# An antibody Fv against a DUF4031 protein

The target was a DUF4031 domain-containing protein from Actinomycetes.

Target sequence: MTVYVDDMRRRANLTGRPARWSHLMADGPYAHDQLMQAALDLGLRPEWIQHEGTHREHFDVTETVRQCAIAAGIAEPISYPRQTGELLARKRITHLDTQETR

Starting antibody Fv: VH: EVQLVQSGAEVKKPGASVKVSCKASGYLFTAFDISWVRQAPGQRLEWMGYIEPLSGDTKYNEKFTGRVTITRDTSASTAYMELSSLRSEDTAVYYCAREVVGMMEPPIIMLDYWGQGTLVTVSS VL: DIQMTQSPSSLSASVGDRVTITCRASQDINKYLNWYQQKPGKAPKLLLYYADKLDSGVPSRFSGSGSGTDYTLTISSLQPEDFATYFCQQSYSDPLTFGGGTKVEIK

This is the structural model for those sequences.
């Protein structure tokens, strides 16, 4: 599995409806396409992607979407900040290697 | 494609109850809240409440105090709205709609897909 | 509850006209405002969210603007399929509330 969702669950204060946010990310040579497909399977809008084309590329997801992604086998849970940071570090190295070989 | 398909029109007498169904397809049913919104003839849309299908938690507009109950069956990907103690002014088209929290800072609630509507007529 | 006031309640226009519809909230809603289109006998369809962002597949002739309490929907060149009723809706706080609508009719 190359799609991950962390457990940052940062509080966002909507008036009347508090929400918590986590990151949906992918790694590997097909990371962008796999992330996009996971987002579509979850009903997210493609235009909501953050930092597209970089190693930080992700979707922000609510706690409800996070739980559904894990239950459906669409994403593997990882821990914030440690496992998220390790993932981003690996993706940064792969991104730099791709740029150097061109 | 996302679809919300509602049960058919109903004719009720004052004092009765009505239960409208809303079957979701084309997305993970438990991933998004379902709102219920009604529209009386020639009137503005009125938000009635929502359900979080994963937890079953609900929130209601106080205007309908004690008369509305929203439920779901996750195995059937279906939400239900029941309105009791019907009055003639409850004659309306009742819609279910998918709630989406926009993935931006700050987050935004919107109703991006709607059912076809269910006409409920309350007449003596 | 946040009250939403739309103006005008109706208007007559011709194909090709520029149409402007306004929506006023009873308090600052900080751009937490959506726009919907509704044709007779049909469910509303989301057009814009967060005051000025187009929903996927919505034609670019639709645009939104505003902040605070005052918001505007503009149709730059009215098309035959745009004759409908338009509603604003605030998502700043529960209960979610809608404007009274603006009916756009053939002149």
């Amino acid at each position: 599995m190359t799609v991950y969702v962390d457990d940052m669950r940062r509080r966002a204060n909507l008036t009347g409806r508090p929400a918590r946010w986590s990151h949906l990310m992918a790694d590997g040579p097909y990371a962008h396409d796999q992330l996009m497909q996971a987002a579509l399977d979850l009903g997210l809008r493609p235009e909501w992607i953050q930092h597209e084309g970089t190693h930080r590329e992700h979707f922000d997801v609510t706690e409800t979407v996070r739980q559904c992604a894990i239950a459906a086998g669409i994403a593997e849970p990882i821990s914030y900040p440690r496992q998220t940071g390790e993932l981003l570090a690996r993706k940064r190295i792969t991104h730099l290697d791709t740029q150097e070989t061109r | 494609e996302v679809q919300l398909v509602q049960s058919g029109a109903e004719v009720k007498k004052p004092g009765a109850s009505v239960k409208v169904s809303c079957k979701a397809s084309g997305y993970l049913f438990t991933a998004f809240d379902i709102s219920w919104v009604r529209q009386a003839p020639g009137q503005r849309l009125e938000w009635m409440g929502y359900i979080e299908p994963l937890s079953g938690d609900t929130k209601y507009n106080e205007k309908f105090t004690g008369r509305v109950t929203i439920t779901r069956d996750t195995s059937a990907s279906t939400a239900y709205m029941e309105l009791s103690s019907l009055r003639s002014e409850d004659t309306a088209v009742y819609y279910c709609a998918r709630e989406v929290v926009g993935m931006m800072e700050p987050p935004i609630i919107m109703l991006d897909y709607w059912g076809q509507g269910t006409l409920v007529t309350v007449s003596s | 509850d946040i009250q939403m006031t739309q103006s005008p309640s109706s208007l007559s226009a011709s194909v090709g006209d520029r149409v402007t519809i306004t929506c006023r909230a009873s308090q600052d809603i900080n751009k937490y405002l959506n726009w919907y289109q509704q044709k007779p006998g049909k469910a509303p369809k989301l057009l814009l969210y967060y005051a000025d962002k187009l929903d996927s597949g919505v034609p670019s002739r639709f645009s939104g603007s505003g902040s605070g309490t005052d918001y505007t929907l503009t149709i730059s060149s009215l098309q035959p399929e745009d004759f409908a009723t338009y509603f604003c809706q605030q998502s700043y706080s529960d209960p979610l509330t809608f404007g009274g609508g603006t009916k756009v009719e053939i002149k």

The site spanned a target loop around R17, the stretch from L42 to W48, and a strand and helix from D60 to C68. Antibody residues carry H: or L: for the heavy or light chain, numbered sequentially along each, while target residues have no prefix. Every structure and binding outcome here was computed, and none came from measurement.

## CDR-H3 and CDR-H1 beside W48 and C68

The first mutant, H:V100→F, had much higher predicted affinity than the start. Valine at this CDR-H3 position had rested against W48 alone, whereas phenylalanine also reached L44 and R45, probably covering surface that the smaller side chain could not. Elsewhere, H:L28 gained a backbone hydrogen bond with L42. This mutant became the running best.

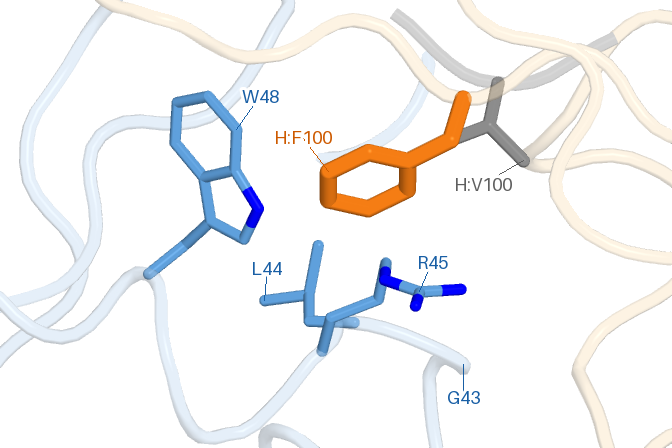
H:V100→F, with the old side chain gray, the new one orange, and target residues G43, L44, R45 and W48 blue. Here and below, any dashes link polar atoms that lie close in one sampled model; only those that persist from model to model count as bonds in the text.

H:T30→A left predicted binding about the same and was not kept. Both side chains only grazed T64 and C68 from CDR-H1, so the threonine hydroxyl apparently contributed little.

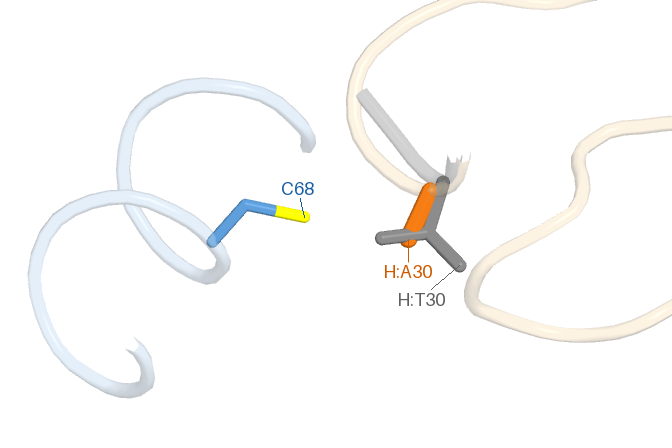
H:T30→A beside target residue C68.

With H:F100→W, the modelled interaction got much weaker. Tryptophan met L44, R45 and W48 just as phenylalanine had, so the contacts did not explain the drop. Its larger ring system may have fitted the same space less comfortably.

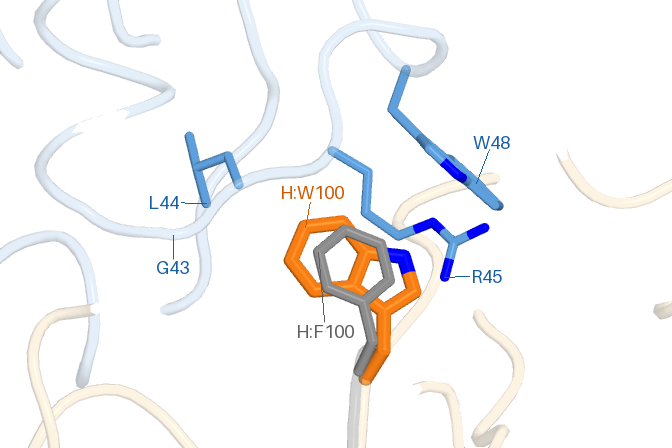
H:F100→W with target residues G43, L44, R45 and W48.

## Along CDR-H3

H:P106→M made predicted binding much stronger. Proline had brushed N13, and methionine made only glancing contact with W48. Other positions changed more: H:D33 gained a salt bridge with R17, H:V101 moved from T62 to L14, and H:M103 traded W21 for W48. Removing proline's backbone constraint may have let the loop settle differently. The edit joined H:F100 in the running best.

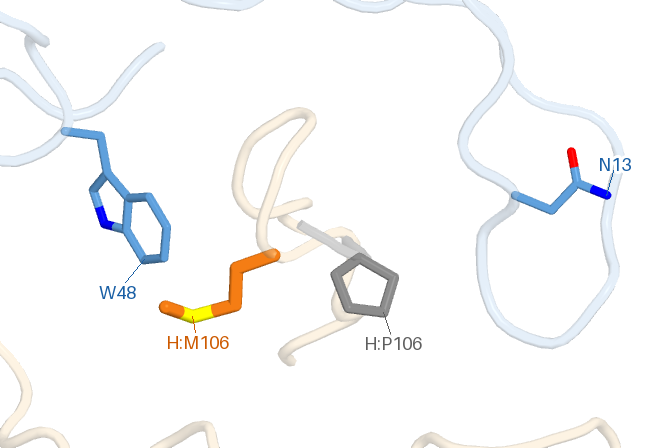
H:P106→M with target residues N13 and W48.

For H:R98→N, predicted affinity was much lower. Arginine, at the base of CDR-H3, had hydrogen-bonded to the backbone of G43. Asparagine, probably too short to span that gap, found no lasting partner on the target, and the backbone bond between H:L28 and L42 also disappeared.

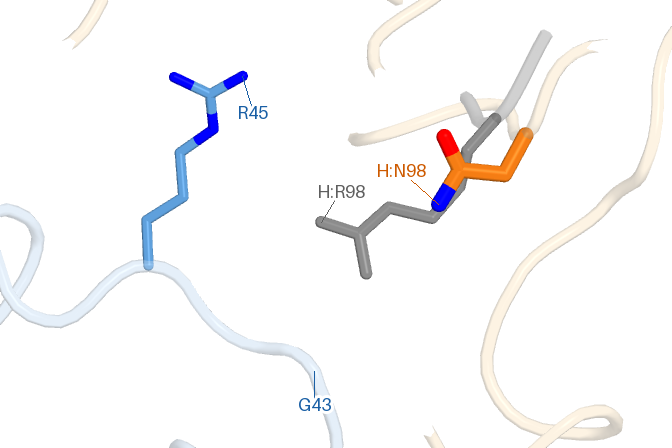
H:R98→N with target residues G43 and R45.

H:G102→N was expected to hurt binding. Glycine had only skimmed W21 and W48. Asparagine lay against W48, but H:D33 lost its salt bridge with R17, H:M103 left D60, and H:P107 left A12. Making room for a side chain seemed to disturb the surrounding interface.

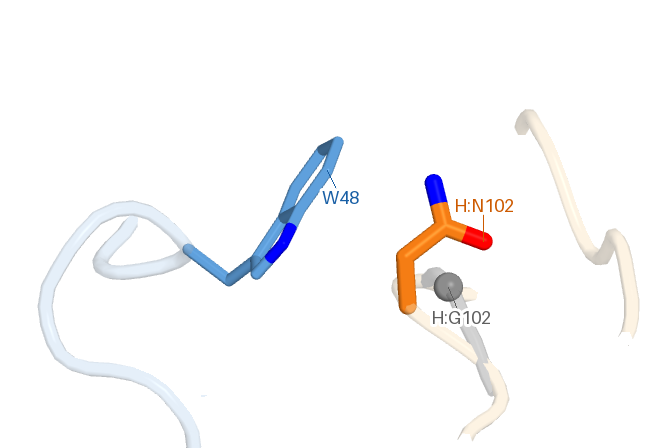
H:G102→N beside target residue W48.

At the same position, H:G102→I gave much weaker predicted binding. Isoleucine also leaned on W48, while the H:D33 salt bridge, the H:L28 backbone bond and the contact of H:V101 with L14 were lost. A hydrophobic group normally suits a tryptophan neighbour, but here its bulk probably cost more than the packing returned.

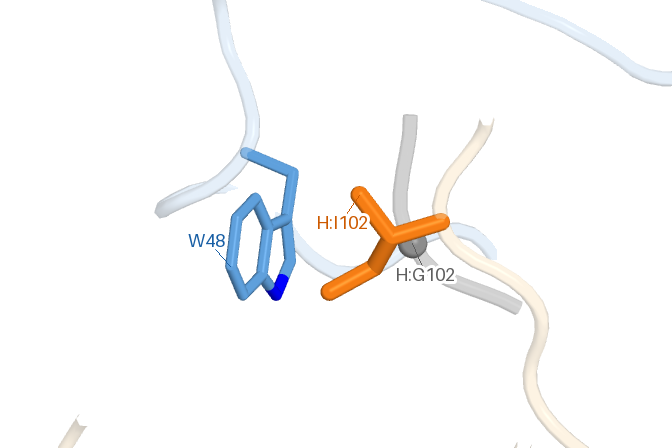
H:G102→I beside target residue W48.

The mutant H:F100→L had far lower predicted affinity. Leucine still touched R45 and W48 but missed L44, and H:L28 came away from L42 and C68. Hydrophobicity alone appeared to be no substitute for the reach of a flat ring.

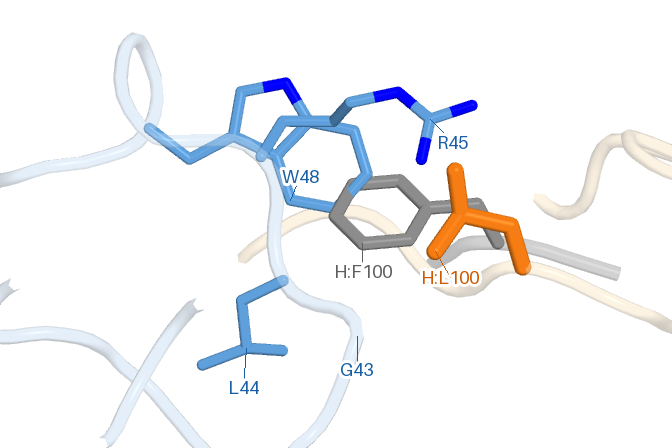
H:F100→L with target residues G43, L44, R45 and W48.

Restoring the starting residue with H:F100→V made the modelled interaction much weaker. Packing at this position shrank back to W48, and H:D33 lost its pairing with R17. Phenylalanine thus still mattered with H:M106 present, and it seemed to fit better than either smaller or larger side chains.

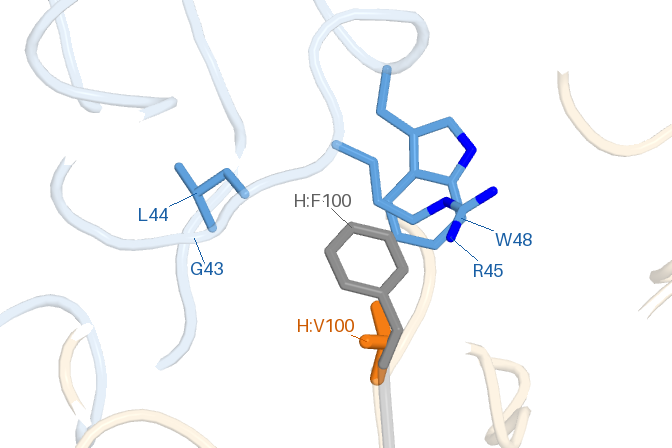
H:F100→V with target residues G43, L44, R45 and W48.

H:M106→F lowered predicted affinity. Methionine's faint touch on W48 gave way to no consistent target contact, and L:D94 lost a hydrogen bond to T15. Since phenylalanine also lacks proline's constraint, backbone freedom was probably not all that mattered here; methionine's slim, flexible side chain may have counted too.

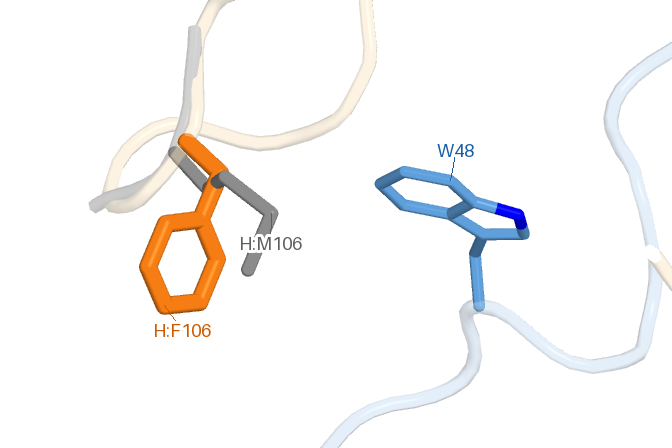
H:M106→F with target residue W48.

H:G102→F was expected to hurt binding greatly. The complex could not be modelled reliably, leaving no new contacts to compare with glycine's light ones. A ring too large for the space near W21 and W48 would be consistent with the earlier edits here.

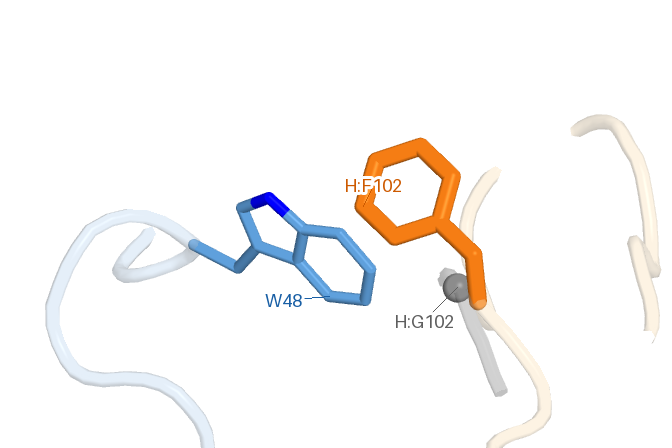
H:G102→F with target residue W48.

## CDR-H2 against the target helix

With H:L54→I, predicted binding was weaker. Leucine had lain across T64 and C68, which sit a helical turn apart, but isoleucine kept only T64. The two side chains are isomers, so the loss probably reflected shape: isoleucine branches nearer the backbone.

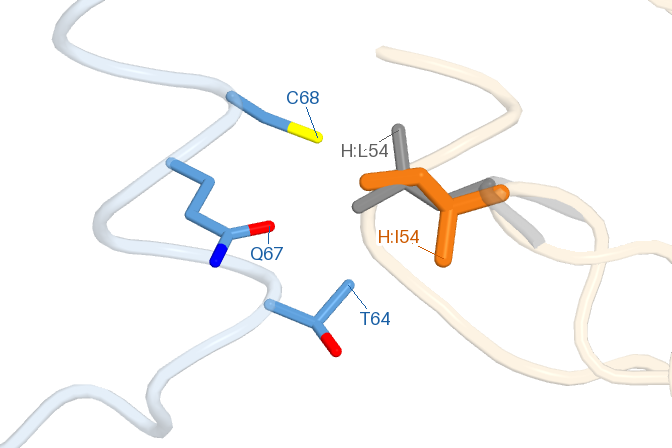
H:L54→I with target residues T64, Q67 and C68.

## Facing the loop from G43 to W48

Predicted affinity for H:D112→Y was lower than for the running best. This CDR-H3 aspartate had formed a salt bridge with R45, whereas tyrosine hydrogen-bonded to that arginine and lay against it. The neutral contacts apparently did not make up for the charge pair, although the H:L28 backbone bond and the contacts of H:I109 and L:D94 with T15 were lost as well.

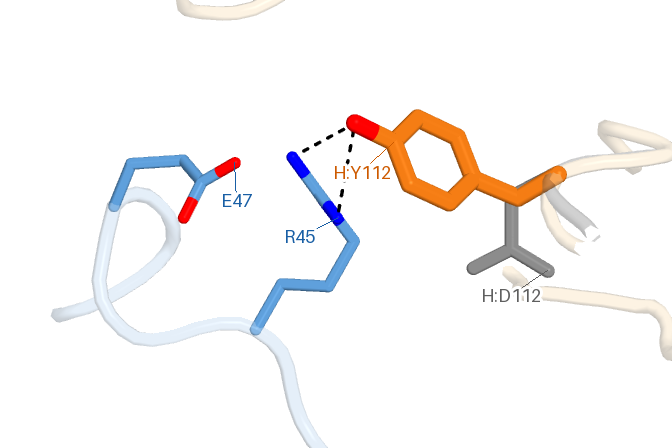
H:D112→Y with target residues R45 and E47.

H:G102→T made the modelled interaction much weaker. Threonine sat more firmly against W48 than glycine had, but H:D33 parted from R17 and H:I109 from T15. Even a small polar side chain was costly, suggesting that the loop needed glycine's minimal size or its unusual range of backbone angles.

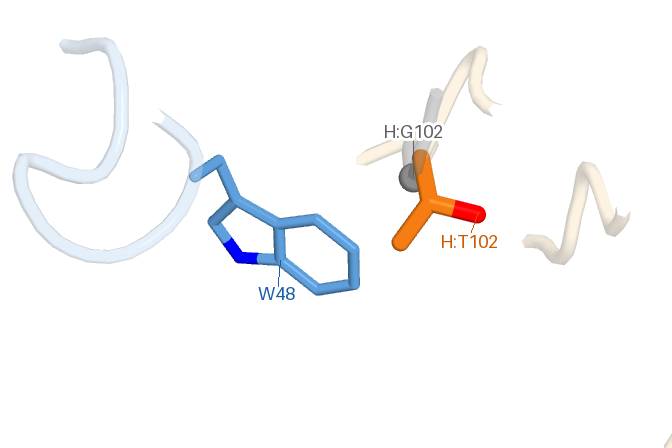
H:G102→T beside target residue W48.

For H:R98→Q, predicted binding was far weaker. Although longer than asparagine, glutamine likewise failed to hold the G43 backbone, and the H:L28 backbone bond and H:D33 salt bridge went too. Both replacements pointed to a need for arginine's long reach and hydrogen-donating tip.

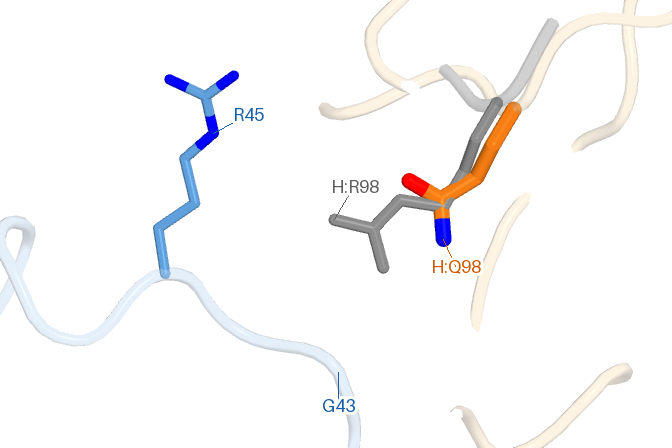
H:R98→Q with target residues G43 and R45.

In CDR-L2, L:S56→T left predicted affinity essentially unchanged and was not carried forward. Serine had been in marginal contact with R45 and E47, and threonine formed a hydrogen bond to E47. Such a bond may gain little where water can satisfy the same groups.

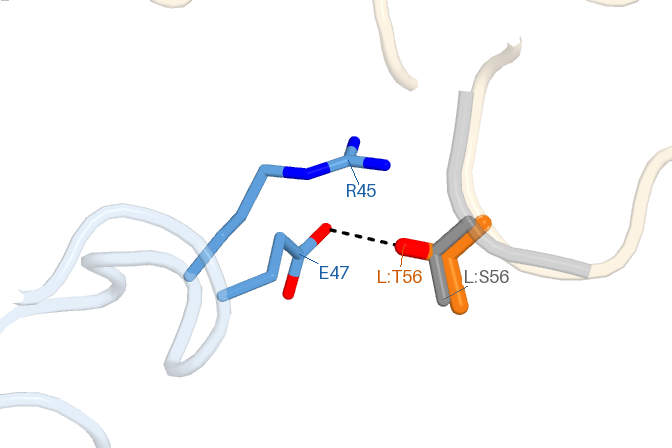
L:S56→T with target residues R45 and E47.

## CDR-H1 between L42 and C68

H:A31→I gave much lower predicted affinity. Alanine had nestled against C68, and isoleucine added L42. However, H:L28 lost its packing on those same residues and its backbone bond with L42, which suggested that the larger side chain had crowded out a useful neighbour.

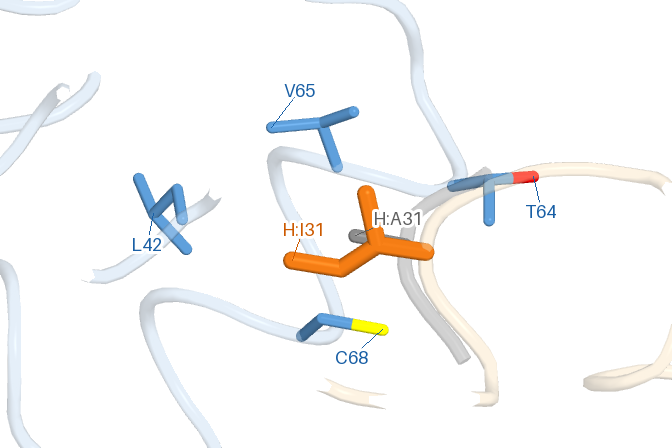
H:A31→I with target residues L42, T64, V65 and C68.

## The whole interface

The best design overall carried H:V100→F + H:P106→M, and its predicted binding was much stronger than that of the start, with a confidently modelled interface.

Final sequence: VH: EVQLVQSGAEVKKPGASVKVSCKASGYLFTAFDISWVRQAPGQRLEWMGYIEPLSGDTKYNEKFTGRVTITRDTSASTAYMELSSLRSEDTAVYYCAREFVGMMEMPIIMLDYWGQGTLVTVSS VL: DIQMTQSPSSLSASVGDRVTITCRASQDINKYLNWYQQKPGKAPKLLLYYADKLDSGVPSRFSGSGSGTDYTLTISSLQPEDFATYFCQQSYSDPLTFGGGTKVEIK

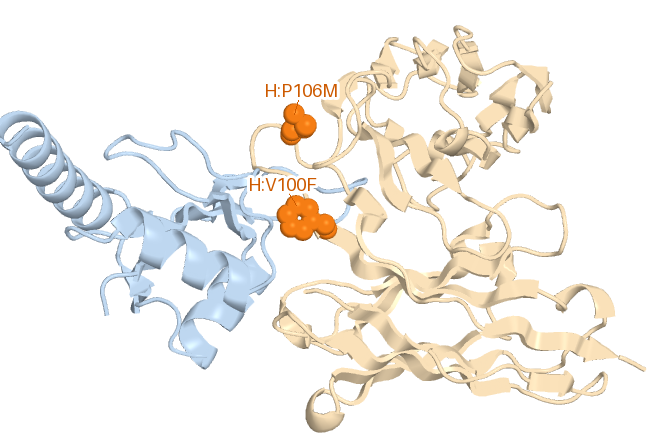
The final complex, with the target pale blue, the binder pale orange, and the side chains from H:V100→F + H:P106→M as orange spheres.

The predictions favored an interface built around CDR-H3: phenylalanine at H:100 to cover L44, R45 and W48, glycine at H:102, flexible methionine at H:106, and arginine at H:98 to reach the G43 backbone. Hydrophobic H:V101, H:M104, H:P107 and H:I109 covered the surface around L14 and W21, though they were never varied. Against the target helix, the preference was for a small alanine at H:31 and a leucine at H:54.

Acidic side chains met the target's arginines, with H:D112 and L:D55 at R45, and H:D33, H:E99 and L:D94 at R17. Of these, only H:D112 was edited, and aspartate was favored over tyrosine.

The predictions argued against adding a side chain at H:102, shrinking or enlarging H:F100, shortening H:R98, or adding bulk at H:31. New local contacts tended to be a poor trade when they came with the loss of the H:L28 backbone bond to L42 or the H:D33 salt bridge to R17.